Designing a minibinder against a Nevskiaceae acyl carrier protein

The surface in question is a largely helical face of an acyl carrier protein from Nevskiaceae, where hydrophobic side chains lie among acidic and basic ones. The binder has 92 residues. All structures and effects on binding described here come from computer prediction, with nothing measured at the bench.

Target sequence: MSTPTQAEIFEQIKVLLVELFETDPAKITLEAKLYEDLEIDSIDAIDLILKLKDYTGKKVRPEDFKHVRSVNDVVVAVESLFAAVPATPSSPQ

Starting binder: DDDDDDDDDARRRRRRRLRKLERLAEIIEEPLPESAGDDLMREIKQAMEGADDDGDFDRLIRLIKRLVDHVVDDDIIELIQEAIDNLIDDPR

Predicted complex (target, then binder):
Amino acid sequence: MSTPTQAEIFEQIKVLLVELFETDPAKITLEAKLYEDLEIDSIDAIDLILKLKDYTGKKVRPEDFKHVRSVNDVVVAVESLFAAVPATPSSPQ
Amino acid sequence: DDDDDDDDDARRRRRRRLRKLERLAEIIEEPLPESAGDDLMREIKQAMEGADDDGDFDRLIRLIKRLVDHVVDDDIIELIQEAIDNLIDDPR
């Protein structure tokens, strides 16, 4: 069982934000808003989501990030990906 | 100089939207097989060099949608299409 904690997920997200967008690490807090505080728009979010897909090894869906606005929201969404069971619409699990 | 104030704001918004399209194209092209998007990416970059108006924006969107045809992951396609729709409907 290698599900990361929220703290571990936060650190990985911080690494990705710095790598992808050169975000000032001092600005990266759980409360920081992706668009307003970190200047990460919906297009930048796609790049981040692709990296999170690689990090988690899980299927990523637009619905998983639809309501994401802060770094904490990203952490929670990623945590949910690790907890999610792959399912088809015809076979709820 | 005063005659161009409204045009300057519109040009800044268009330039910002065009840079967003360029970033989107780069994001889409990165995970593709090396040969799949090269010609389209070159066309997009050439179009970006001369881009200045709404017609250039529409052409770039069409080029990017052709680049998306090379993406095999359906969920990534959907994310990209939603981002494109947001750029068309809300150009902030």

Edits are always to the binder, and target residues are marked as such. Each mutant is compared with the parent, the best design so far. The first parent is the starting binder, which has no reliably modelled position on the target.

1. Problem: What does R23F/I27A/I76E do? Arg23 and Ile27 lie in helix 1 and Ile76 in helix 4, none with known contacts. Solution: The mutant is predicted to bind more weakly and is set aside. Its placement is also uncertain, so contacts cannot explain the result.

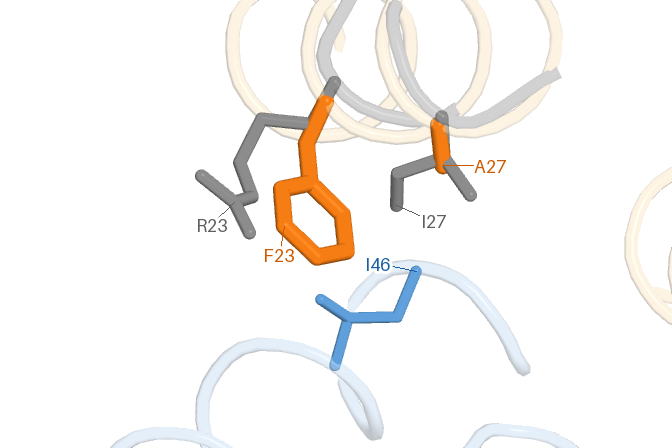
R23F and I27A near target Ile46, with the old binder overlaid on the new pose, old side chains gray, new ones orange and target residues blue. Dashes in these pictures mark polar contacts in a single prediction; the discussion ignores those that don't recur across predictions.

2. Problem: How does K20Q/E82L/A83G fare? It alters Lys20 in helix 1 and Glu82 and Ala83 in helix 4, again with no known partners. Solution: These edits are predicted to impair binding and are dropped. There is still no dependable pose from which to read a cause.

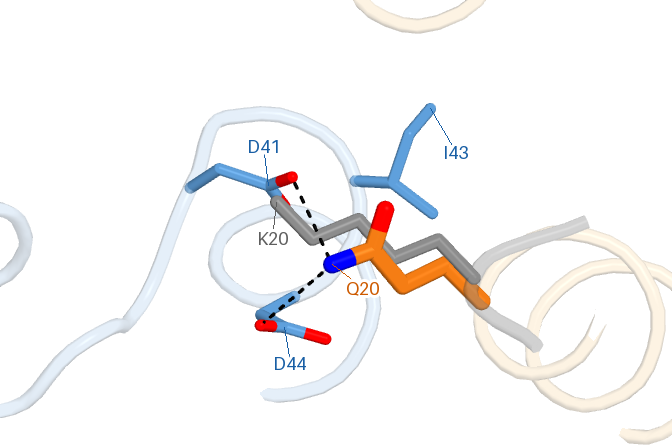
K20Q near target Asp41, Ile43 and Asp44, with the old binder overlaid on the new pose.

3. Problem: What happens when L79F/I80F replaces two aliphatic residues of helix 4, whose contacts are unknown, with aromatic rings? Solution: The mutant is predicted to bind more tightly and becomes the parent. A credible pose appears, with Phe79 against target Ile49, Val60, Arg61 and Pro62, and Phe80 against target Ile46 and Leu50. The larger rings probably fill this mostly hydrophobic patch well enough to anchor the helix, though their separate contributions are unknown.

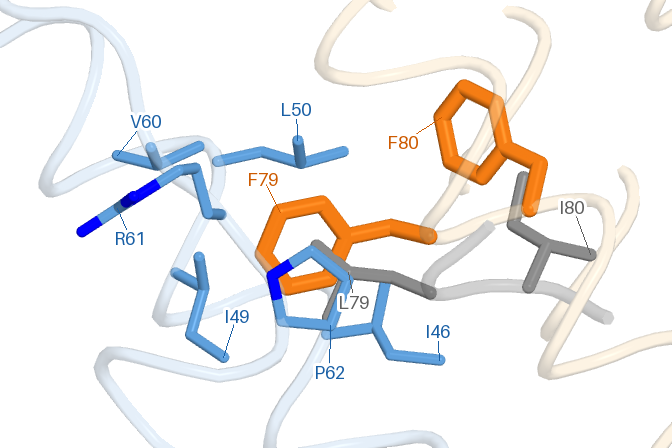
L79F and I80F with target Ile46, Ile49, Leu50, Val60, Arg61 and Pro62.

4. Problem: Does exchanging the basic residues of helix 1, K20R/R23K, matter? Lys20 grazes target Ile43, while Arg23 forms salt bridges with target Asp41 and Asp44. Solution: Predicted binding is about the same, and the parent stays. Arg20 hydrogen-bonds to target Ser42, both new residues lean on target Ile43, and Lys23 bridges to target Asp44 but not Asp41. The gains and the loss may cancel.

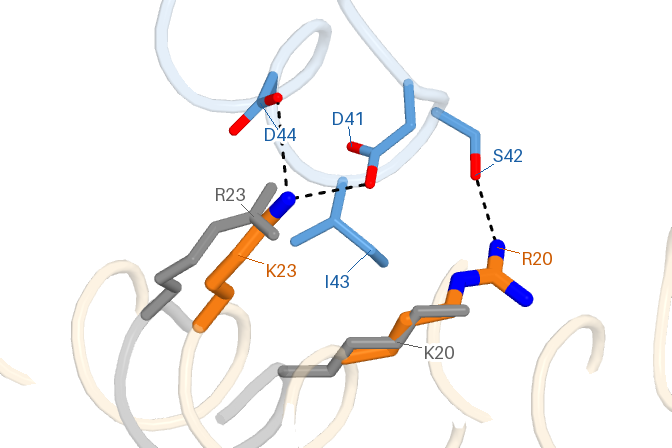
K20R and R23K with target Asp41, Ser42, Ile43 and Asp44.

5. Problem: What about the same exchange within K20R/R23K/P31Q/A83G? Pro31 in helix 1 has no lasting target contact, and Ala83 brushes target Ile43 and Ile46. Solution: This set is predicted to improve binding and is carried forward. Arg20 now also bridges to target Asp41, Gln31 rests on target Leu50, and Gly83 remains marginal. Elsewhere, binder Asp75 pairs with target Lys59 and binder Arg92 meets target Tyr35. Since the exchange alone was neutral, the gain probably needs P31Q, A83G or both. Removing proline may let helix 1 settle better.

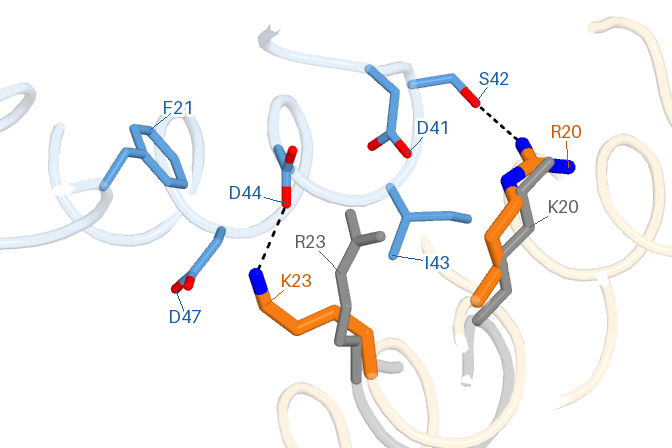
K20R and R23K with target Phe21, Asp41, Ser42, Ile43, Asp44 and Asp47.

6. Problem: What is the effect of I27L, where Ile27 of helix 1 lies against target Ile43 and Asp47? Solution: No real change in binding is predicted, and the edit is not kept. Leu27 trades target Ile43 for Ile46, while binder Arg16 and Lys23 gain salt bridges to target Asp41 and Asp47, respectively. Either hydrophobic shape seems to fit.

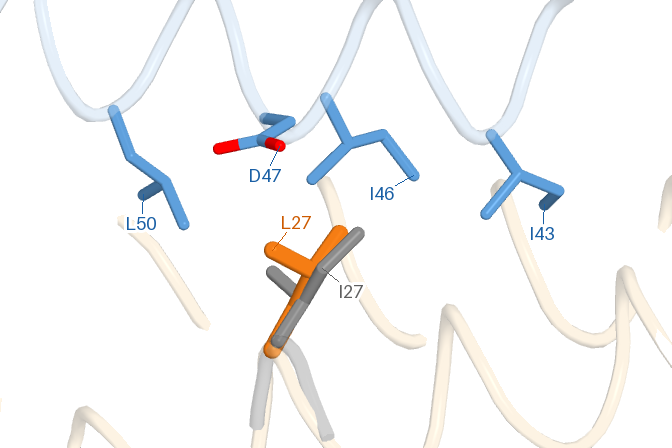
I27L with target Ile43, Ile46, Asp47 and Leu50.

7. Problem: How does helix 4 respond to E78R/F79V/F80Y? Glu78 touches target Pro62 near the like-charged target Glu63. Phe79 covers target Ile49, Val60, Arg61, Pro62 and Phe65, and Phe80 covers target Ile46 and Leu50. Solution: The mutant is predicted to bind far more weakly and is discarded. It no longer has a trustworthy pose. Valine may underfill the patch and tyrosine may bring a hydroxyl into greasy surroundings, but no edit is isolated.

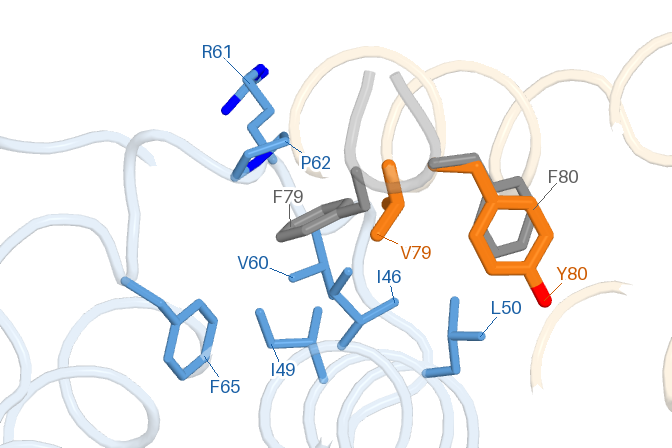
F79V and F80Y with target Ile46, Ile49, Leu50, Val60, Arg61, Pro62 and Phe65.

8. Problem: What comes of D6G/V68I/L87I? Asp6 in the opening loop and Val68 in helix 3 make no persistent target contact, and Leu87 in helix 4 meets target Ile43. Solution: The model predicts tighter binding, making this the parent. Ile87 keeps the same partner, Gly6 and Ile68 stay off the target, and binder Phe79 loses touch with target Phe65. The contacts do not explain the gain.

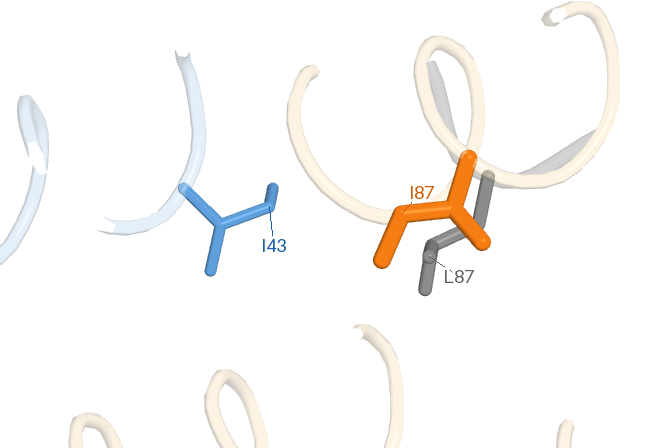
L87I beside target Ile43.

9. Problem: What does R20L/D75M/E78D/N86D do? Arg20 engages target Asp41, Ser42 and Ile43. In helix 4, Asp75 pairs with target Lys59, Glu78 touches target Pro62, and Asn86 skims target Ser42. Solution: These edits are predicted to impair binding severely and are dropped. Leu20 still touches target Asp41 and Ile43 but forms no salt bridge or hydrogen bond, and Met75 moves to target Val60. Asp78 and Asp86 keep their predecessors' partners. Losing charge pairs on both helices is a likely cause, even though binder Lys23 picks up target Asp41.

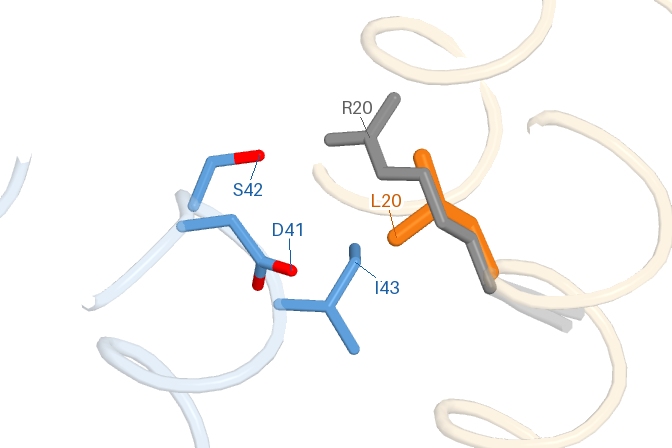
R20L with target Asp41, Ser42 and Ile43.

10. Problem: How does I76L/E82Q/R92L compare? Ile76 sits against target Leu50 and Lys53, Glu82 against target Pro62, and the terminal Arg92 lies on target Tyr35 and hydrogen-bonds to it. Solution: Much weaker binding is predicted, so the parent stands. Leu76 retains only target Leu50, while Gln82 and Leu92 lose steady contact. Any of these losses could contribute.

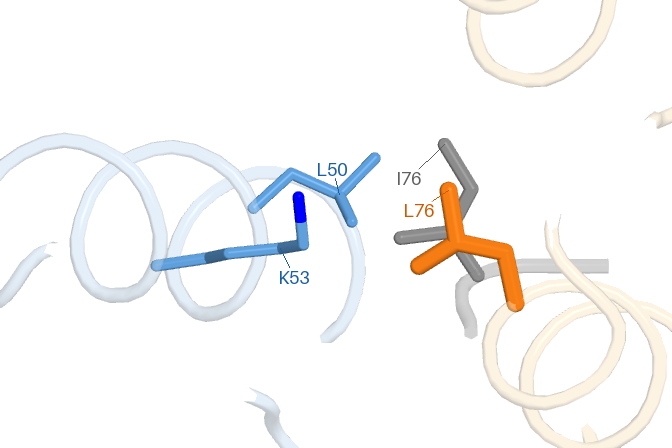
I76L with target Leu50 and Lys53.

11. Problem: What follows from I27L/D74A/I84A/R92N? Ile27 touches target Ile43 and Asp47, Arg92 holds target Tyr35, and Asp74 and Ile84 of helix 4 have no regular target partner. Solution: The mutant is predicted to bind much more weakly and is not kept. Leu27 shifts as in mutant 6, where it was harmless, and Asn92 lets go of the target. Losing arginine may be responsible, although the alanines, still off the target, could disturb the binder's own fold.

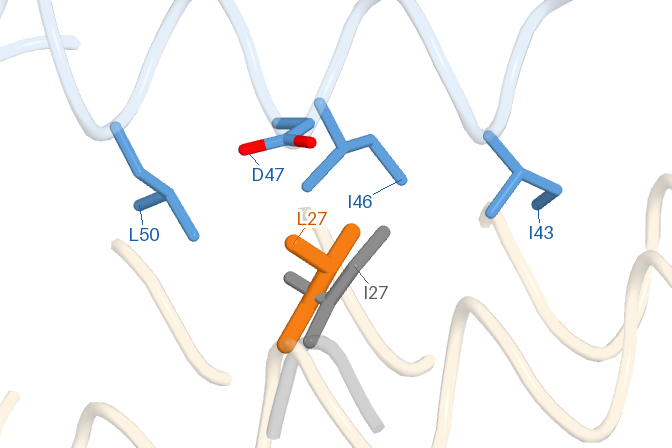
I27L with target Ile43, Ile46, Asp47 and Leu50.

12. Problem: What does P91L do in the final loop, where Pro91 has no stable target contact? Solution: This single edit is predicted to improve binding and is adopted. Leu91 stays off the target too, but neighbouring Arg92 gives up its hydrogen bond to target Tyr35 for a salt bridge with target Glu36 and a backbone-to-backbone hydrogen bond with target Ser42. Binder Phe79 also reaches target Ile46. Removing the rigid proline probably frees the tail to sit better.

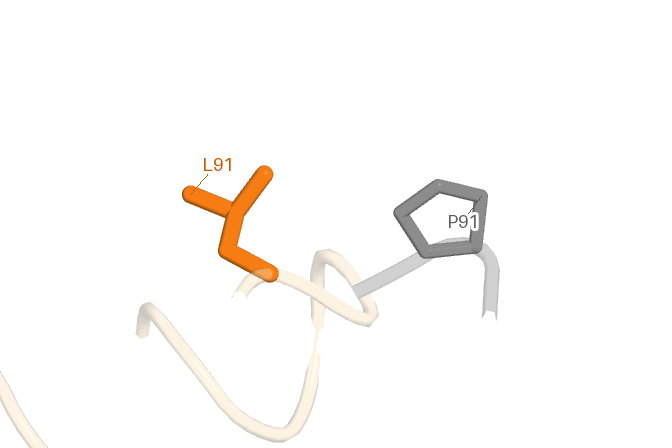
P91L, with the old binder overlaid on the new pose and no target residue near enough to draw.

13. Problem: What is the result of E30D/E78Q/E82W/R92Y? Glu30 in helix 1 pairs with target Lys51 but lies near target Asp47. Glu78 and Glu82 touch target Pro62, and Arg92 engages target Tyr35, Glu36 and Ser42. Solution: Binding is predicted to be far weaker, and the parent stays. Asp30 keeps its salt bridge, Gln78 keeps its contact, and both escape like-charge neighbours. However, Trp82 moves to target Ser42 and Ile46, and Tyr92 holds only target Ser42. The lost arginine contacts or the tryptophan's bulk may outweigh the reduced repulsion.

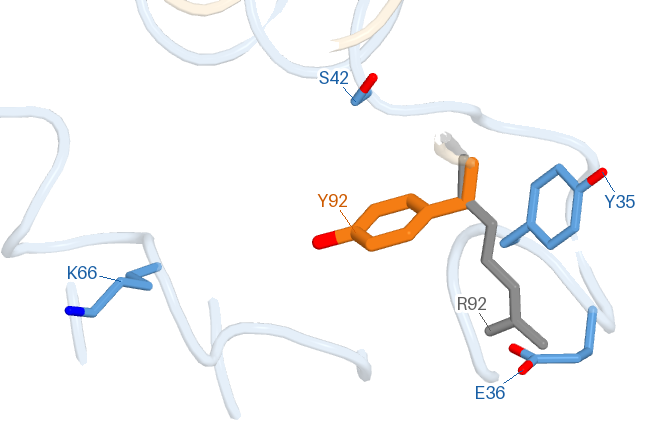
R92Y with target Tyr35, Glu36, Ser42 and Lys66.

14. Problem: How does I27L/P33T fare? Ile27 meets target Ile43 and Asp47, while Pro33, in the loop after helix 1, has no lasting target partner. Solution: The pair is predicted to impair binding greatly and is set aside. Leu27 touches target Ile46, Asp47 and Leu50, Thr33 makes no steady contact, and binder Arg92 loses target Tyr35 and Glu36. Because I27L was neutral earlier, suspicion falls on P33T or the combination. This proline may help shape the binder.

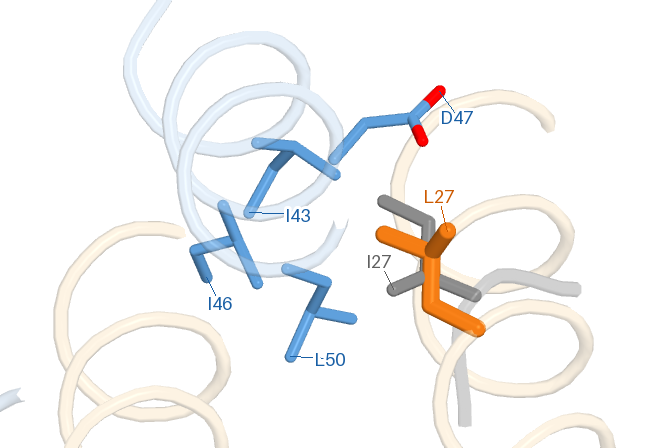
I27L with target Ile43, Ile46, Asp47 and Leu50.

15. Problem: What does K65R/E82L/N86D bring? Lys65 in helix 3 is off the interface, Glu82 touches target Pro62, and Asn86 hydrogen-bonds to target Ser42. Solution: The mutant is predicted to bind more weakly and is dropped. The edited positions keep their contacts, and binder Glu78 eases away from target Glu63, but Arg92 again loses target Tyr35 and Glu36. That indirect loss may explain the decline.

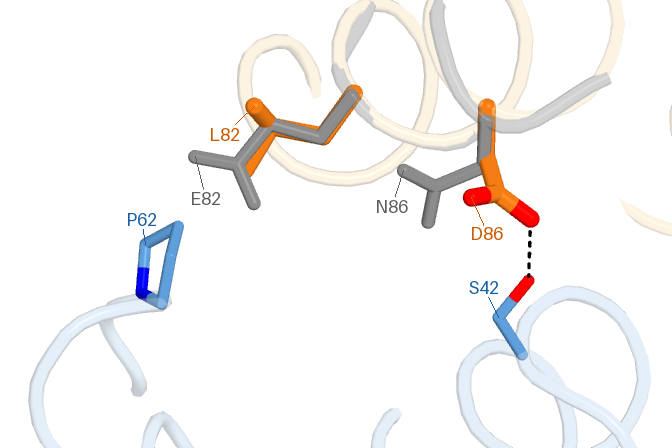
E82L and N86D with target Ser42 and Pro62.

16. Problem: What happens with R20A/E78Q/F79I/E82L? Arg20 engages target Asp41, Ser42 and Ile43, and both glutamates touch target Pro62. Phe79 spans target Ile46, Ile49, Val60, Arg61, Pro62 and Phe65. Solution: A large loss of binding is predicted, leaving the parent in place. Gln78 and Leu82 still reach target Pro62, but Ala20 only grazes target Ile43 and Ile79 keeps only target Ile46. Binder Lys23 trades target Asp47 for Asp41, Asn86 loses its hydrogen bond, and Arg92 leaves target Tyr35. Shrinking the side chains at 20 and 79 is the likeliest cause.

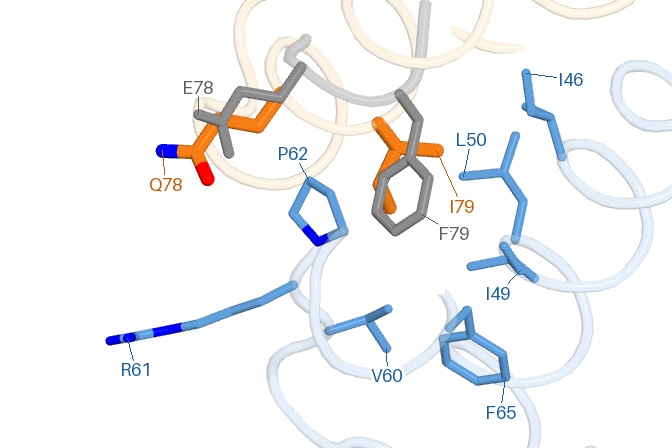
F79I and E78Q with target Ile46, Ile49, Leu50, Val60, Arg61, Pro62 and Phe65.

17. Problem: What does D4G/I27L/V72P do? Asp4 and Val72 lie in loops without steady target contacts, and Ile27 touches target Ile43 and Asp47. Solution: Predicted binding is essentially unchanged, so the parent is retained. Leu27 again swaps target Ile43 for Ile46, Gly4 and Pro72 stay off the target, and binder Asp75 gains a salt bridge with target Lys53. This tolerance of Leu27 further implicates P33T in mutant 14.

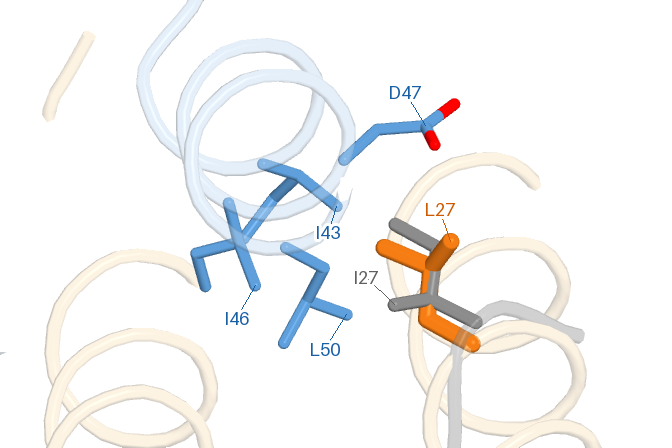
I27L with target Ile43, Ile46, Asp47 and Leu50.

The best design is mutant 12, which carries D6G/K20R/R23K/P31Q/V68I/L79F/I80F/A83G/L87I/P91L. It is predicted to bind far more tightly than the starting binder, through a confidently modelled interface.

Final binder: DDDDDGDDDARRRRRRRLRRLEKLAEIIEEQLPESAGDDLMREIKQAMEGADDDGDFDRLIRLIKRLIDHVVDDDIIEFFQEGIDNIIDDLR

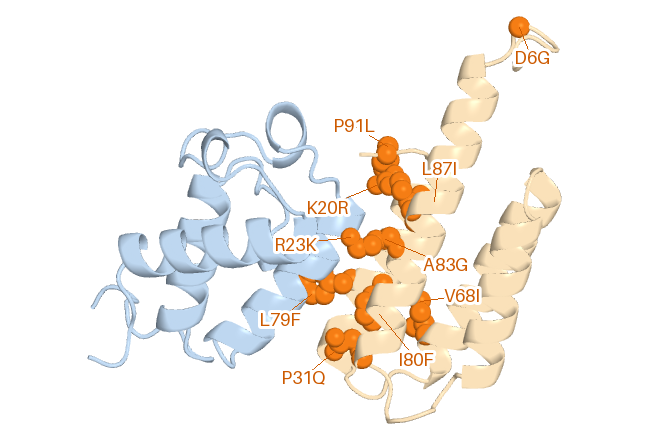
The final complex, with the target pale blue, the binder pale orange and side chains that differ from the start shown as orange spheres.

For this target, the predictions favor a hydrophobic core on helix 4. Phenylalanines at binder positions 79 and 80 cover the patch around target Ile46, Ile49, Leu50, Val60, Pro62 and Phe65, supported by aliphatic side chains at 76, 87 and, on helix 1, 27, where isoleucine and leucine both appear to serve.

Around that core, they favor complementary charge. Basic residues at binder positions 20 and 23 face target Asp41, Asp44 and Asp47, while binder Glu30, Asp73 and Asp75 sit by target Lys51, Lys53 and Lys59, respectively. Binder Asn86 hydrogen-bonds to target Ser42, and Arg92, with leucine before it, reaches target Tyr35, Glu36 and Ser42.

The predictions argue against a smaller residue at 79, an uncharged one at 20, replacing Arg92 or Pro33, and keeping proline at 91. Only the last rests on an isolated edit, and the other warnings are inferred from mutants carrying several.